# Antibody substitutions against a bacterial DUF4926 domain protein

The antibody Fv covered a surface of short strands and flanking loops on a bacterial DUF4926 domain-containing protein, where exposed hydrophobic side chains lay among acidic ones. All structures and outcomes here were computed rather than measured, with each mutant's effect inferred from its predicted interface.

Target sequence: MDKTLNPYVVVRVLRLVGQADDYDGWGVNQRAPAVGDMGTLLDVLAAPGVADRYVVESSDGNGTTVWLGDFLADELEVVQTA

Starting design: VH: EVQLVQSGAEVKKPGASVKVSCKASGYTFTDYDMHWVRQAPGQGLEWIGYIIPVLGRRTYRRKFQGRVTMTADTSTSTVYMELSSLRSEDTAVYYCAREKGVTQPSNLDYWGQGTLVTVSS VL: DVQVTQSPSSLSASVGDRVTITCRSSQSKYRYFDNRYMSWYLHKPGKAPQLLIYEASTRYSGVPDRFSGSGSGTDFTLTISSLQPEDFATYYCQQQLRAPPTFGQGTKVEIK

Structure prediction before any mutation:
């Protein structure tokens, strides 16, 4: 049924296909994502003929972004639905 | 109709802080993110960061990390941007602008009227 | 950071002219999605910026059809097919995805 992740679900980084810089496209990251990190799905980027990318933000205890990156579906697992 | 109404102009000395407000009306406040963009005299538009009011989350361009704080008050549909340790190069018109939330490609479709912040000794 | 560069920096034109402004993003590996999230804004002094085009080629609601956007990859174009008196302004391109929301430096369109 649902072929895309719902927004605001909580995900965990399972693996990283790219290099650290591949996940800092917004120029906001305090550090690169790491396997095991938790984040919130903010957006799904889709284009014809291209695998979907999932925009995920991980924040500190105050809600300030630690990293914001986009991921392939198989780099993530759903932990908590919104 | 959608409106974003910002607080009035501010004159500040170097080293001070300024807090600009942006009150939203005419739409469901928590469905949209709020961005802050500034324009210094004779310069182009420069993005500062955004806040996601529904999540209480904020993202700052690296250049401003440590000096900017964005907050939202959903009960008054108002977003705030505070910039500390002001320098003369922070003299600019500061705009808030909304973007439809995180589930679809969106754009800054409505902007506030701008708030002039002047930093001079 | 992805850098966005507009050309020309300014131009002079007459009412009725066809005006073309180009915008190029840097050769970042992130540019694959940039053409999806390129937007064009019109800005007049003392006014808030106005959204014209989003997703490279989609006109925002109420924008006249003399404005059109095109392009993909790293090269994007805003065209005004027949310039009107209200179109004298500064135009900004912006990309917003996989890079900081980054505006081009602007193109000032002035009356000849």
């Amino acid at each position: 049924m649902d072929k895309t992740l719902n927004p605001y679900v909580v995900v965990r980084v399972l693996r990283l296909v790219g290099q650290a810089d591949d996940y800092d496209g917004w120029g906001v990251n305090q550090r690169a994502p790491a396997v095991g990190d938790m984040g919130t799905l903010l957006d799904v980027l889709a284009a014809p003929g291209v695998a979907d990318r999932y925009v995920v933000e991980s924040s500190d205890g105050n809600g300030t972004t630690v990293w914001l990156g986009d991921f392939l579906a198989d780099e993530l697992e759903v932990v908590q639905t919104a | 109709e959608v409106q974003l109404v910002q607080s009035g102009a501010e004159v500040k000395k170097p080293g001070a802080s300024v807090k600009v407000s942006c009150k939203a009306s005419g739409y469901t406040f928590t469905d949209y993110d709020m961005h802050w963009v500034r324009q210094a005299p004779g310069q182009g538009l420069e993005w500062i960061g955004y806040i996601i009011p529904v999540l209480g989350r904020r993202t700052y361009r690296r250049k401003f990390q440590g000096r900017v704080t964005m907050t939202a008050d959903t009960s008054t549909s108002t977003v705030y941007m505070e910039l500390s340790s002001l320098r003369s190069e922070d003299t600019a018109v500061y705009y808030c602008a909304r973007e439809k939330g995180v589930t679809q490609p969106s754009n800054l479709d409505y902007w506030g009227q701008g708030t002039l912040v002047t930093v001079s000794s | 950071d992805v850098q966005v560069t507009q050309s020309p920096s300014s131009l002079s034109a007459s009412v009725g002219d066809r005006v073309t402004i180009t915008c190029r993003s840097s050769q970042s590996k992130y540019r694959y999605f940039d053409n999806r999230y390129m937007s064009w804004y019109l800005h007049k002094p003392g006014k808030a910026p106005q959204l014209l085009i989003y997703e490279a080629s989609t006109r925002y609601s109420g924008v006249p059809d003399r404005f059109s956007g095109s392009g993909s990859g790293t090269d994007f174009t805003l065209t005004i097919s027949s310039l009107q008196p209200e179109d004298f302004a500064t135009y900004y391109c912006q990309q917003q995805l996989r890079a900081p929301p980054t505006f081009g430096q602007g193109t000032k369109v002035e009356i000849k």

Numbering is sequential along each chain, not by an antibody scheme. Binder residues are marked heavy or light.

## Mutant 1: heavy Arg57→Ile, light Asn35→Tyr

This pair was predicted to be beneficial and was carried forward. In CDR-H2, heavy Arg57 had formed a salt bridge with target Glu57 and hydrogen bonds with target Thr40 and Ser59, whereas isoleucine simply rested against that glutamate. Light position 35 made no lasting contact in either form. Burying a smaller, uncharged side chain may have cost less, but the contacts did not clearly explain the gain.

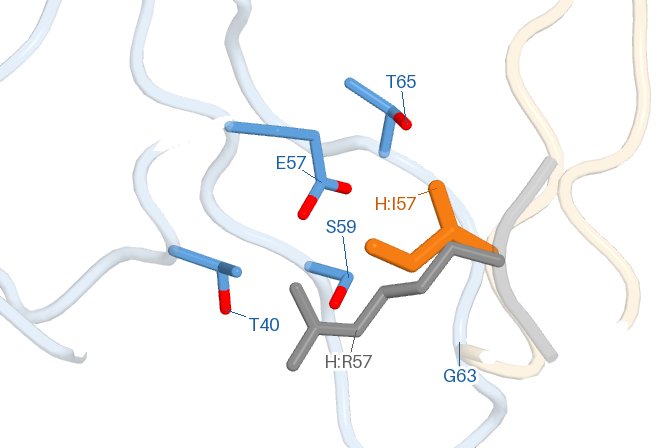
Heavy Arg57→Ile, with the old side chain gray, the new one orange, and target Thr40, Glu57 and Ser59 blue. Throughout, dashed lines are the polar contacts of just the one model drawn; only those that persist from model to model count as bonds in the text.

## Mutant 2: heavy Ile52→Phe, heavy Val102→Ile, light Arg36→Ile

These substitutions were predicted to be neutral together and were not kept. Heavy position 52 traded target Leu42 for target Tyr8, while heavy Ile102 in CDR-H3 covered target Pro7, Tyr8 and Leu42 as valine had. Light Arg36 had only grazed the target. This nonpolar patch seemed to tolerate modest hydrophobic exchanges.

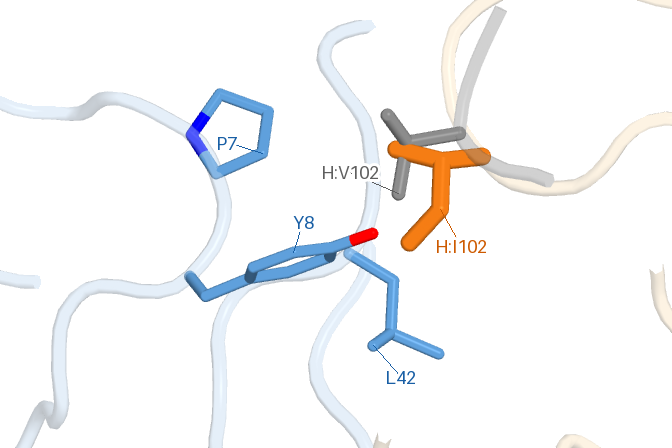
Heavy Val102→Ile beside target Pro7, Tyr8 and Leu42.

## Mutant 3: heavy Ile52→Gln, heavy Arg58→Leu, heavy Thr59→Ile

Predicted affinity fell sharply, and the complex could not be modelled reliably. Heavy Ile52 had touched target Leu42, the backbone of heavy Arg58 had paired with target Gly63 and Thr65, and heavy Thr59 had hydrogen-bonded to target Thr65. Placing an amide against leucine or removing the threonine hydroxyl could have unsettled CDR-H2.

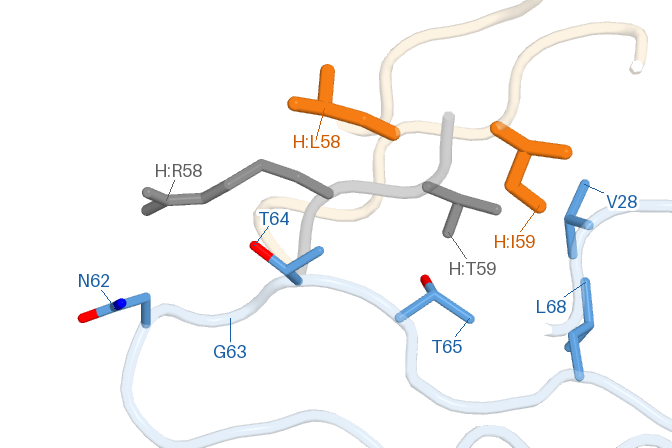
Heavy Thr59→Ile and Arg58→Leu near target Val28, Gly63 and Thr65.

## Mutant 4: heavy Arg58→Lys, heavy Gln104→Thr, light Tyr37→Arg

This mutant was a better predicted binder and replaced mutant 1 as the best design so far. In CDR-L1, light Tyr37 had touched target Leu45 and hydrogen-bonded to target Asp43; arginine instead formed a salt bridge with that aspartate. Heavy Lys58 kept the backbone pairing and added a hydrogen bond to the backbone of target Asn62, while heavy position 104 stayed out of contact.

The pose shifted, bringing light Tyr30 against target Asp22 and Gly25, and light Leu97 against target Trp26. Better charge pairing plausibly helped, although no single substitution could be credited.

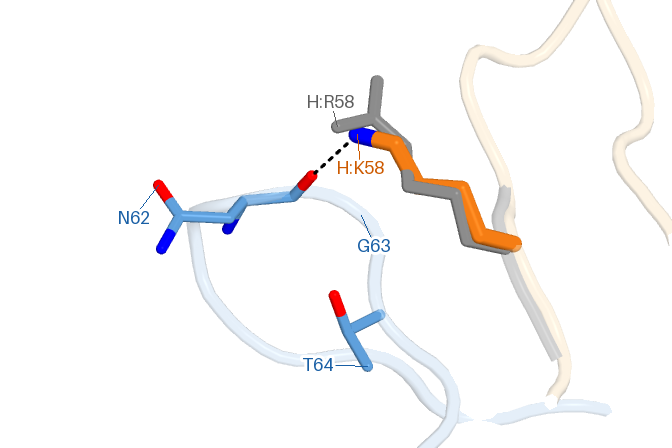
Heavy Arg58→Lys beside target Asn62, Gly63 and Thr64.

## Mutant 5: light Arg37→Lys, light Ala99→Leu

The result was a large predicted loss. Light Lys37 preserved the salt bridge to target Asp43. In CDR-L3, light Leu99 pressed against target Trp26, which alanine had only brushed, but light Leu97 lost target Trp26 and Leu45. The extra bulk may have displaced the loop, though the lysine could also have contributed.

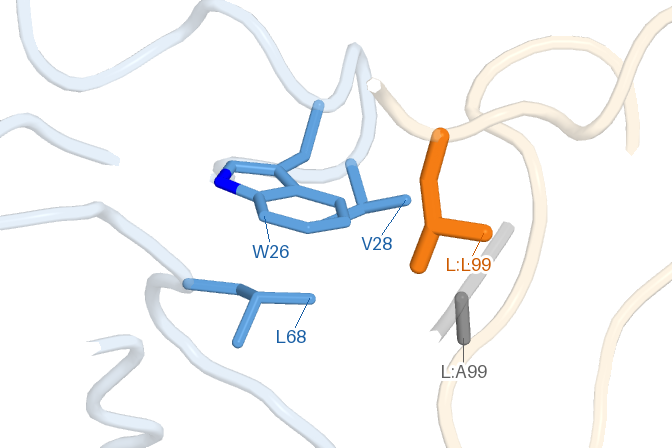
Light Ala99→Leu near target Trp26, Val28 and Leu68, with the old binder overlaid on the new pose.

## Mutant 6: light Phe33→Tyr, light Arg98→Tyr

The two tyrosines together were predicted to be deleterious. Light Phe33 had lacked a stable partner, whereas tyrosine reached target Leu45, Ala46, Val50 and Arg53 and hydrogen-bonded to the backbone of target Ala51. Light Tyr98 lay against target Leu45 and Asp70, giving up arginine's contact with target Asp43 and its hydrogen bond to the backbone of target Leu42. Light Tyr30 also left target Asp22 and Gly25. The new contacts apparently did not repay those lost.

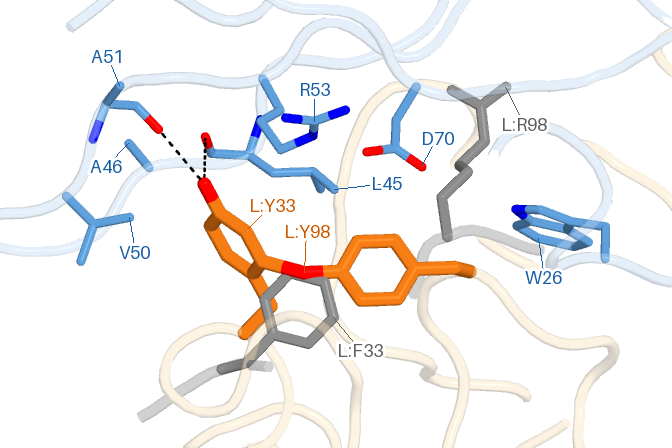
Light Phe33→Tyr and Arg98→Tyr near target Leu45, Arg53 and Asp70, with the old binder overlaid on the new pose.

## Mutant 7: light Tyr30→Arg, light Tyr32→Ala, light Gln96→Tyr

Predicted affinity fell. Light Tyr30 had lain across target Asp22, Asp24 and Gly25, while arginine made only a salt bridge to target Asp22. Light position 32 lost a glancing contact with target Arg53, and light position 96 remained unengaged. A broad ring may have suited this acidic loop better than an opposite charge.

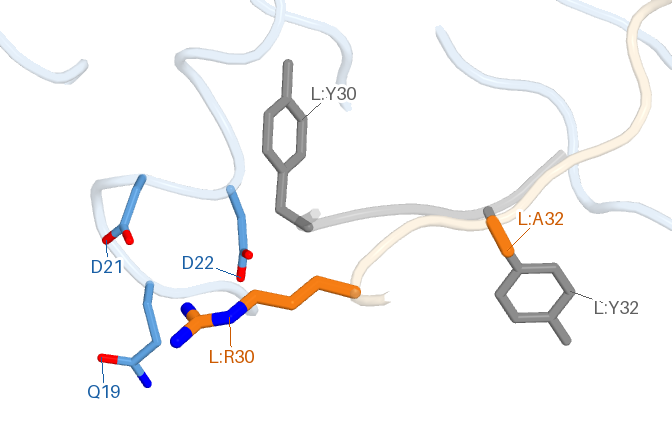
Light Tyr30→Arg and Tyr32→Ala near target Gln19, Asp21 and Asp22, with the old binder overlaid on the new pose.

## Mutant 8: heavy Val102→Leu, light Phe33→Tyr, light Arg98→Tyr

This mutant was a poorer predicted binder than the best design so far. Heavy Leu102 lost valine's contacts with target Pro7 and Tyr8, perhaps because it branches farther from the backbone. The tyrosines behaved much as in mutant 6, so any cost of the leucine itself was uncertain.

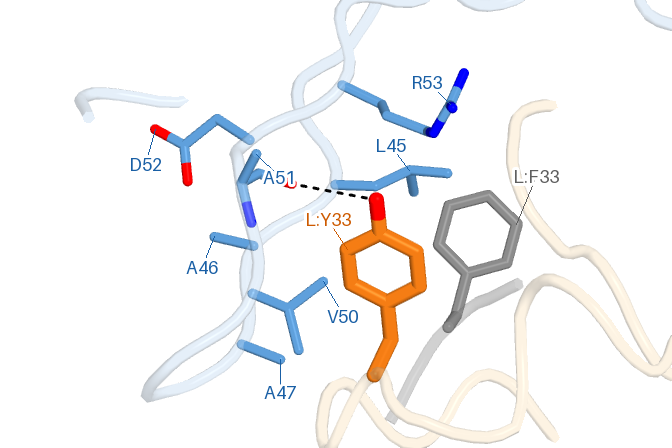
Light Phe33→Tyr among target Leu45, Val50, Ala51 and Arg53.

## Mutant 9: heavy Gly56→Asn, light Phe33→Tyr, light Arg98→Tyr

The combination gave a predicted loss. Heavy Asn56, like glycine, only skimmed target Asn62 and Gly63. Light Tyr33 again settled around target Val50, light Tyr98 moved to target Val55, and light Tyr30 lost target Asp22 and Gly25. The asparagine seemed to offer little to offset the tyrosine pair.

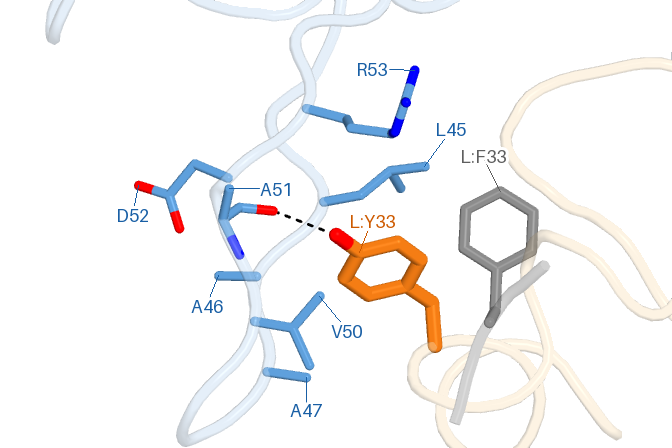
Light Phe33→Tyr near target Ala47, Val50 and Ala51, with the old binder overlaid on the new pose.

## Mutant 10: light Lys29→Arg, light Phe33→Tyr

These conservative substitutions were predicted to be deleterious. Light position 29 went from a marginal contact with target Asp22 to a salt bridge, and light Tyr33 met target Leu45 and Arg53 and hydrogen-bonded to target Asp70. However, light Tyr30 slipped off target Asp22 and Gly25, suggesting that CDR-L1 could not satisfy both sets of contacts.

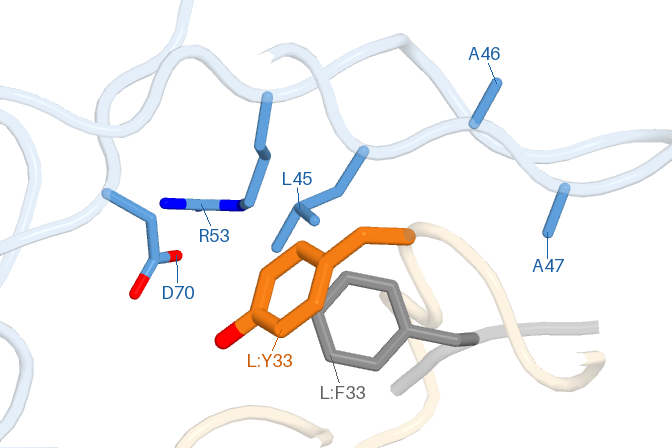
Light Phe33→Tyr near target Leu45, Arg53 and Asp70, with the old binder overlaid on the new pose.

## Mutant 11: light Lys29→Arg, light Arg98→Tyr

Predicted affinity dropped. Light Arg29 touched target Asp22 without a salt bridge, and light Tyr98 exchanged arginine's hold on target Leu42 and Asp43 for faint contacts. Light Tyr30 and Leu97 also lost packing. With light Phe33 unchanged here, the missing arginine was a plausible cause.

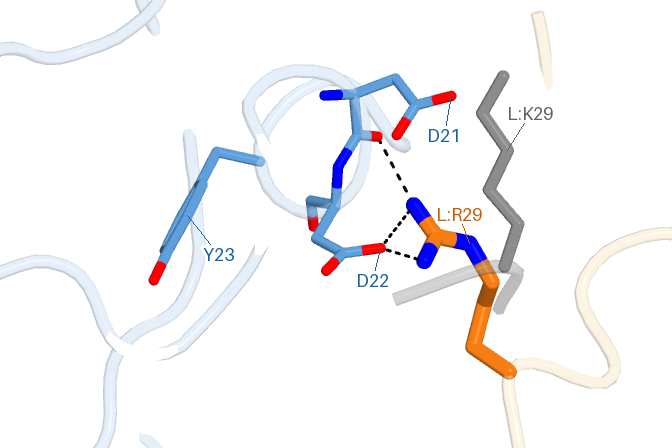
Light Lys29→Arg beside target Asp21, Asp22 and Tyr23.

## Mutant 12: light Tyr30→Arg, light Arg98→Tyr

This swap made a far poorer predicted binder. Light Arg30 found no stable partner, light Tyr98 merely grazed target Gly25, and light Leu97 lost target Trp26. Net charge was unchanged, so the placement of ring and charge probably mattered more than their totals.

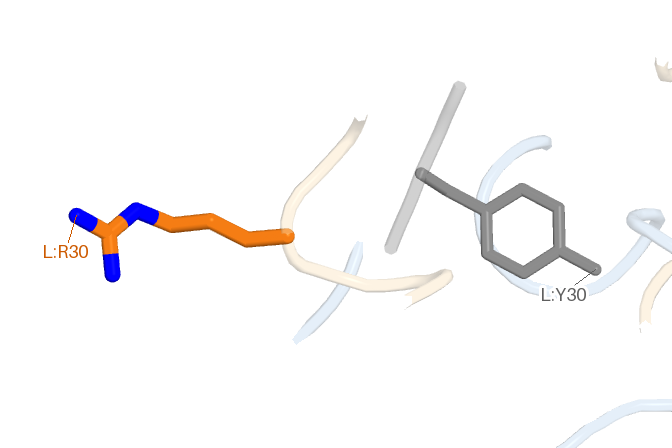
Light Tyr30→Arg, with the old binder overlaid on the new pose and no target residue near enough to draw.

## Mutant 13: heavy Val102→Pro, light Arg31→Pro, light Arg37→Phe

Together these brought a predicted loss. Light Phe37 touched target Leu45 but could not form the salt bridge to target Asp43. Heavy Pro102 kept target Pro7 and lost target Tyr8, while light position 31 stayed out of contact. Light Tyr30 moved back to target Arg53, consistent with light Arg37 having steered the pose, although proline may also have reshaped CDR-L1.

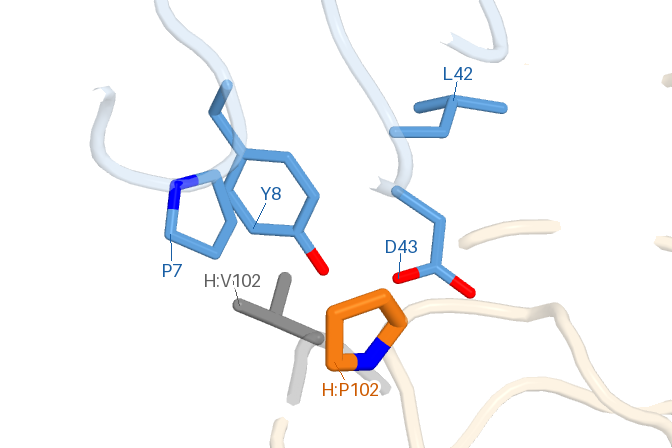
Heavy Val102→Pro near target Pro7, Tyr8, Leu42 and Asp43.

## Mutant 14: heavy Thr59→Gln, light Tyr30→Phe, light Ala99→Leu

This set was predicted to be strongly deleterious. Heavy Gln59 still hydrogen-bonded to target Thr65, but both it and heavy Trp47 lost target Val28, and heavy Lys58 lost part of its backbone pairing. Light Phe30 disengaged, and light Leu99 again leaned on target Trp26. Disruption on both chains may explain the size of the loss.

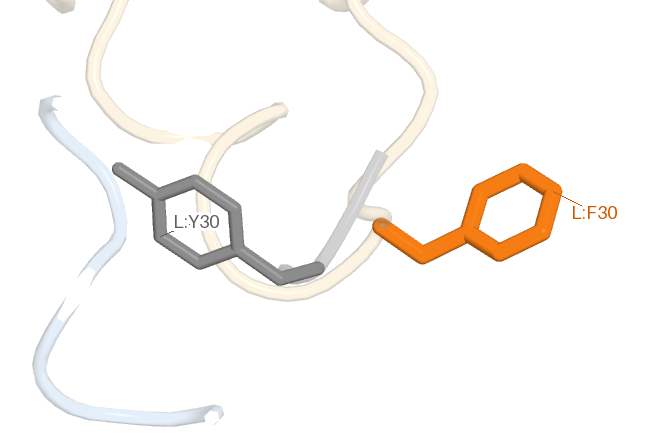
Light Tyr30→Phe, with the old binder overlaid on the new pose and no target residue within drawing range.

## Mutant 15: heavy Gly56→Lys, heavy Thr59→Glu, light Lys29→Asn

Predicted affinity fell steeply, and no dependable binding arrangement emerged. Heavy Gly56 and light Lys29 had been peripheral, whereas heavy Thr59 had fitted against target Val28 and Thr65. A longer, negative side chain there, near target Glu57, was the likeliest cause, though it was not tested alone.

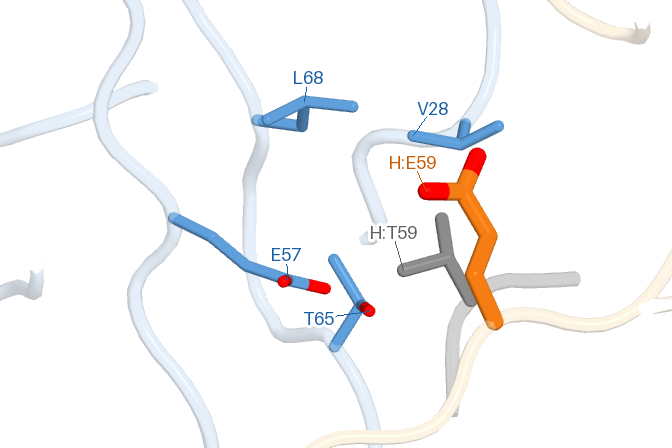
Heavy Thr59→Glu near target Val28, Glu57, Thr65 and Leu68.

## The final design and what the predictions favored

Mutant 4 was the best overall, carrying heavy Arg57→Ile, Arg58→Lys and Gln104→Thr with light Asn35→Tyr and Tyr37→Arg. It was a far better predicted binder than the starting design, with moderate confidence in its modelled interface.

Final design: VH: EVQLVQSGAEVKKPGASVKVSCKASGYTFTDYDMHWVRQAPGQGLEWIGYIIPVLGIKTYRRKFQGRVTMTADTSTSTVYMELSSLRSEDTAVYYCAREKGVTTPSNLDYWGQGTLVTVSS VL: DVQVTQSPSSLSASVGDRVTITCRSSQSKYRYFDYRRMSWYLHKPGKAPQLLIYEASTRYSGVPDRFSGSGSGTDFTLTISSLQPEDFATYYCQQQLRAPPTFGQGTKVEIK

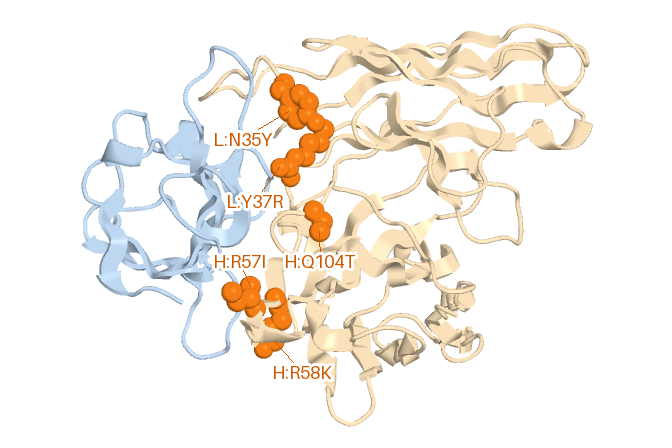
The final complex, with the target pale blue, the binder pale orange and the substituted side chains as orange spheres.

On the heavy chain, the predictions favored backbone pairing between position 58 and target Gly63 and Thr65, flanked by a nonpolar Ile57 and a small, hydroxyl-bearing Thr59. Every mutant that replaced this threonine was a large predicted loss. Aliphatic side chains at heavy positions 52, 54, 55 and 102 covered target Pro7, Tyr8 and Leu42, while heavy framework residues Trp47 and Arg62 held target Val28 and Asp24, respectively.

On the light chain, they favored arginines at positions 37 and 98 beside target Asp43, tyrosine at position 30 across target Asp22 to Gly25, and light Leu97 and Pro100 against target Trp26, with a small residue at light position 99.

Because substitutions always came in groups, these preferences remained inferences. The predictions argued against leucine at light position 99, tyrosine at light positions 33 and 98, and new contacts gained at the price of pulling light Tyr30 or Leu97 off their target partners.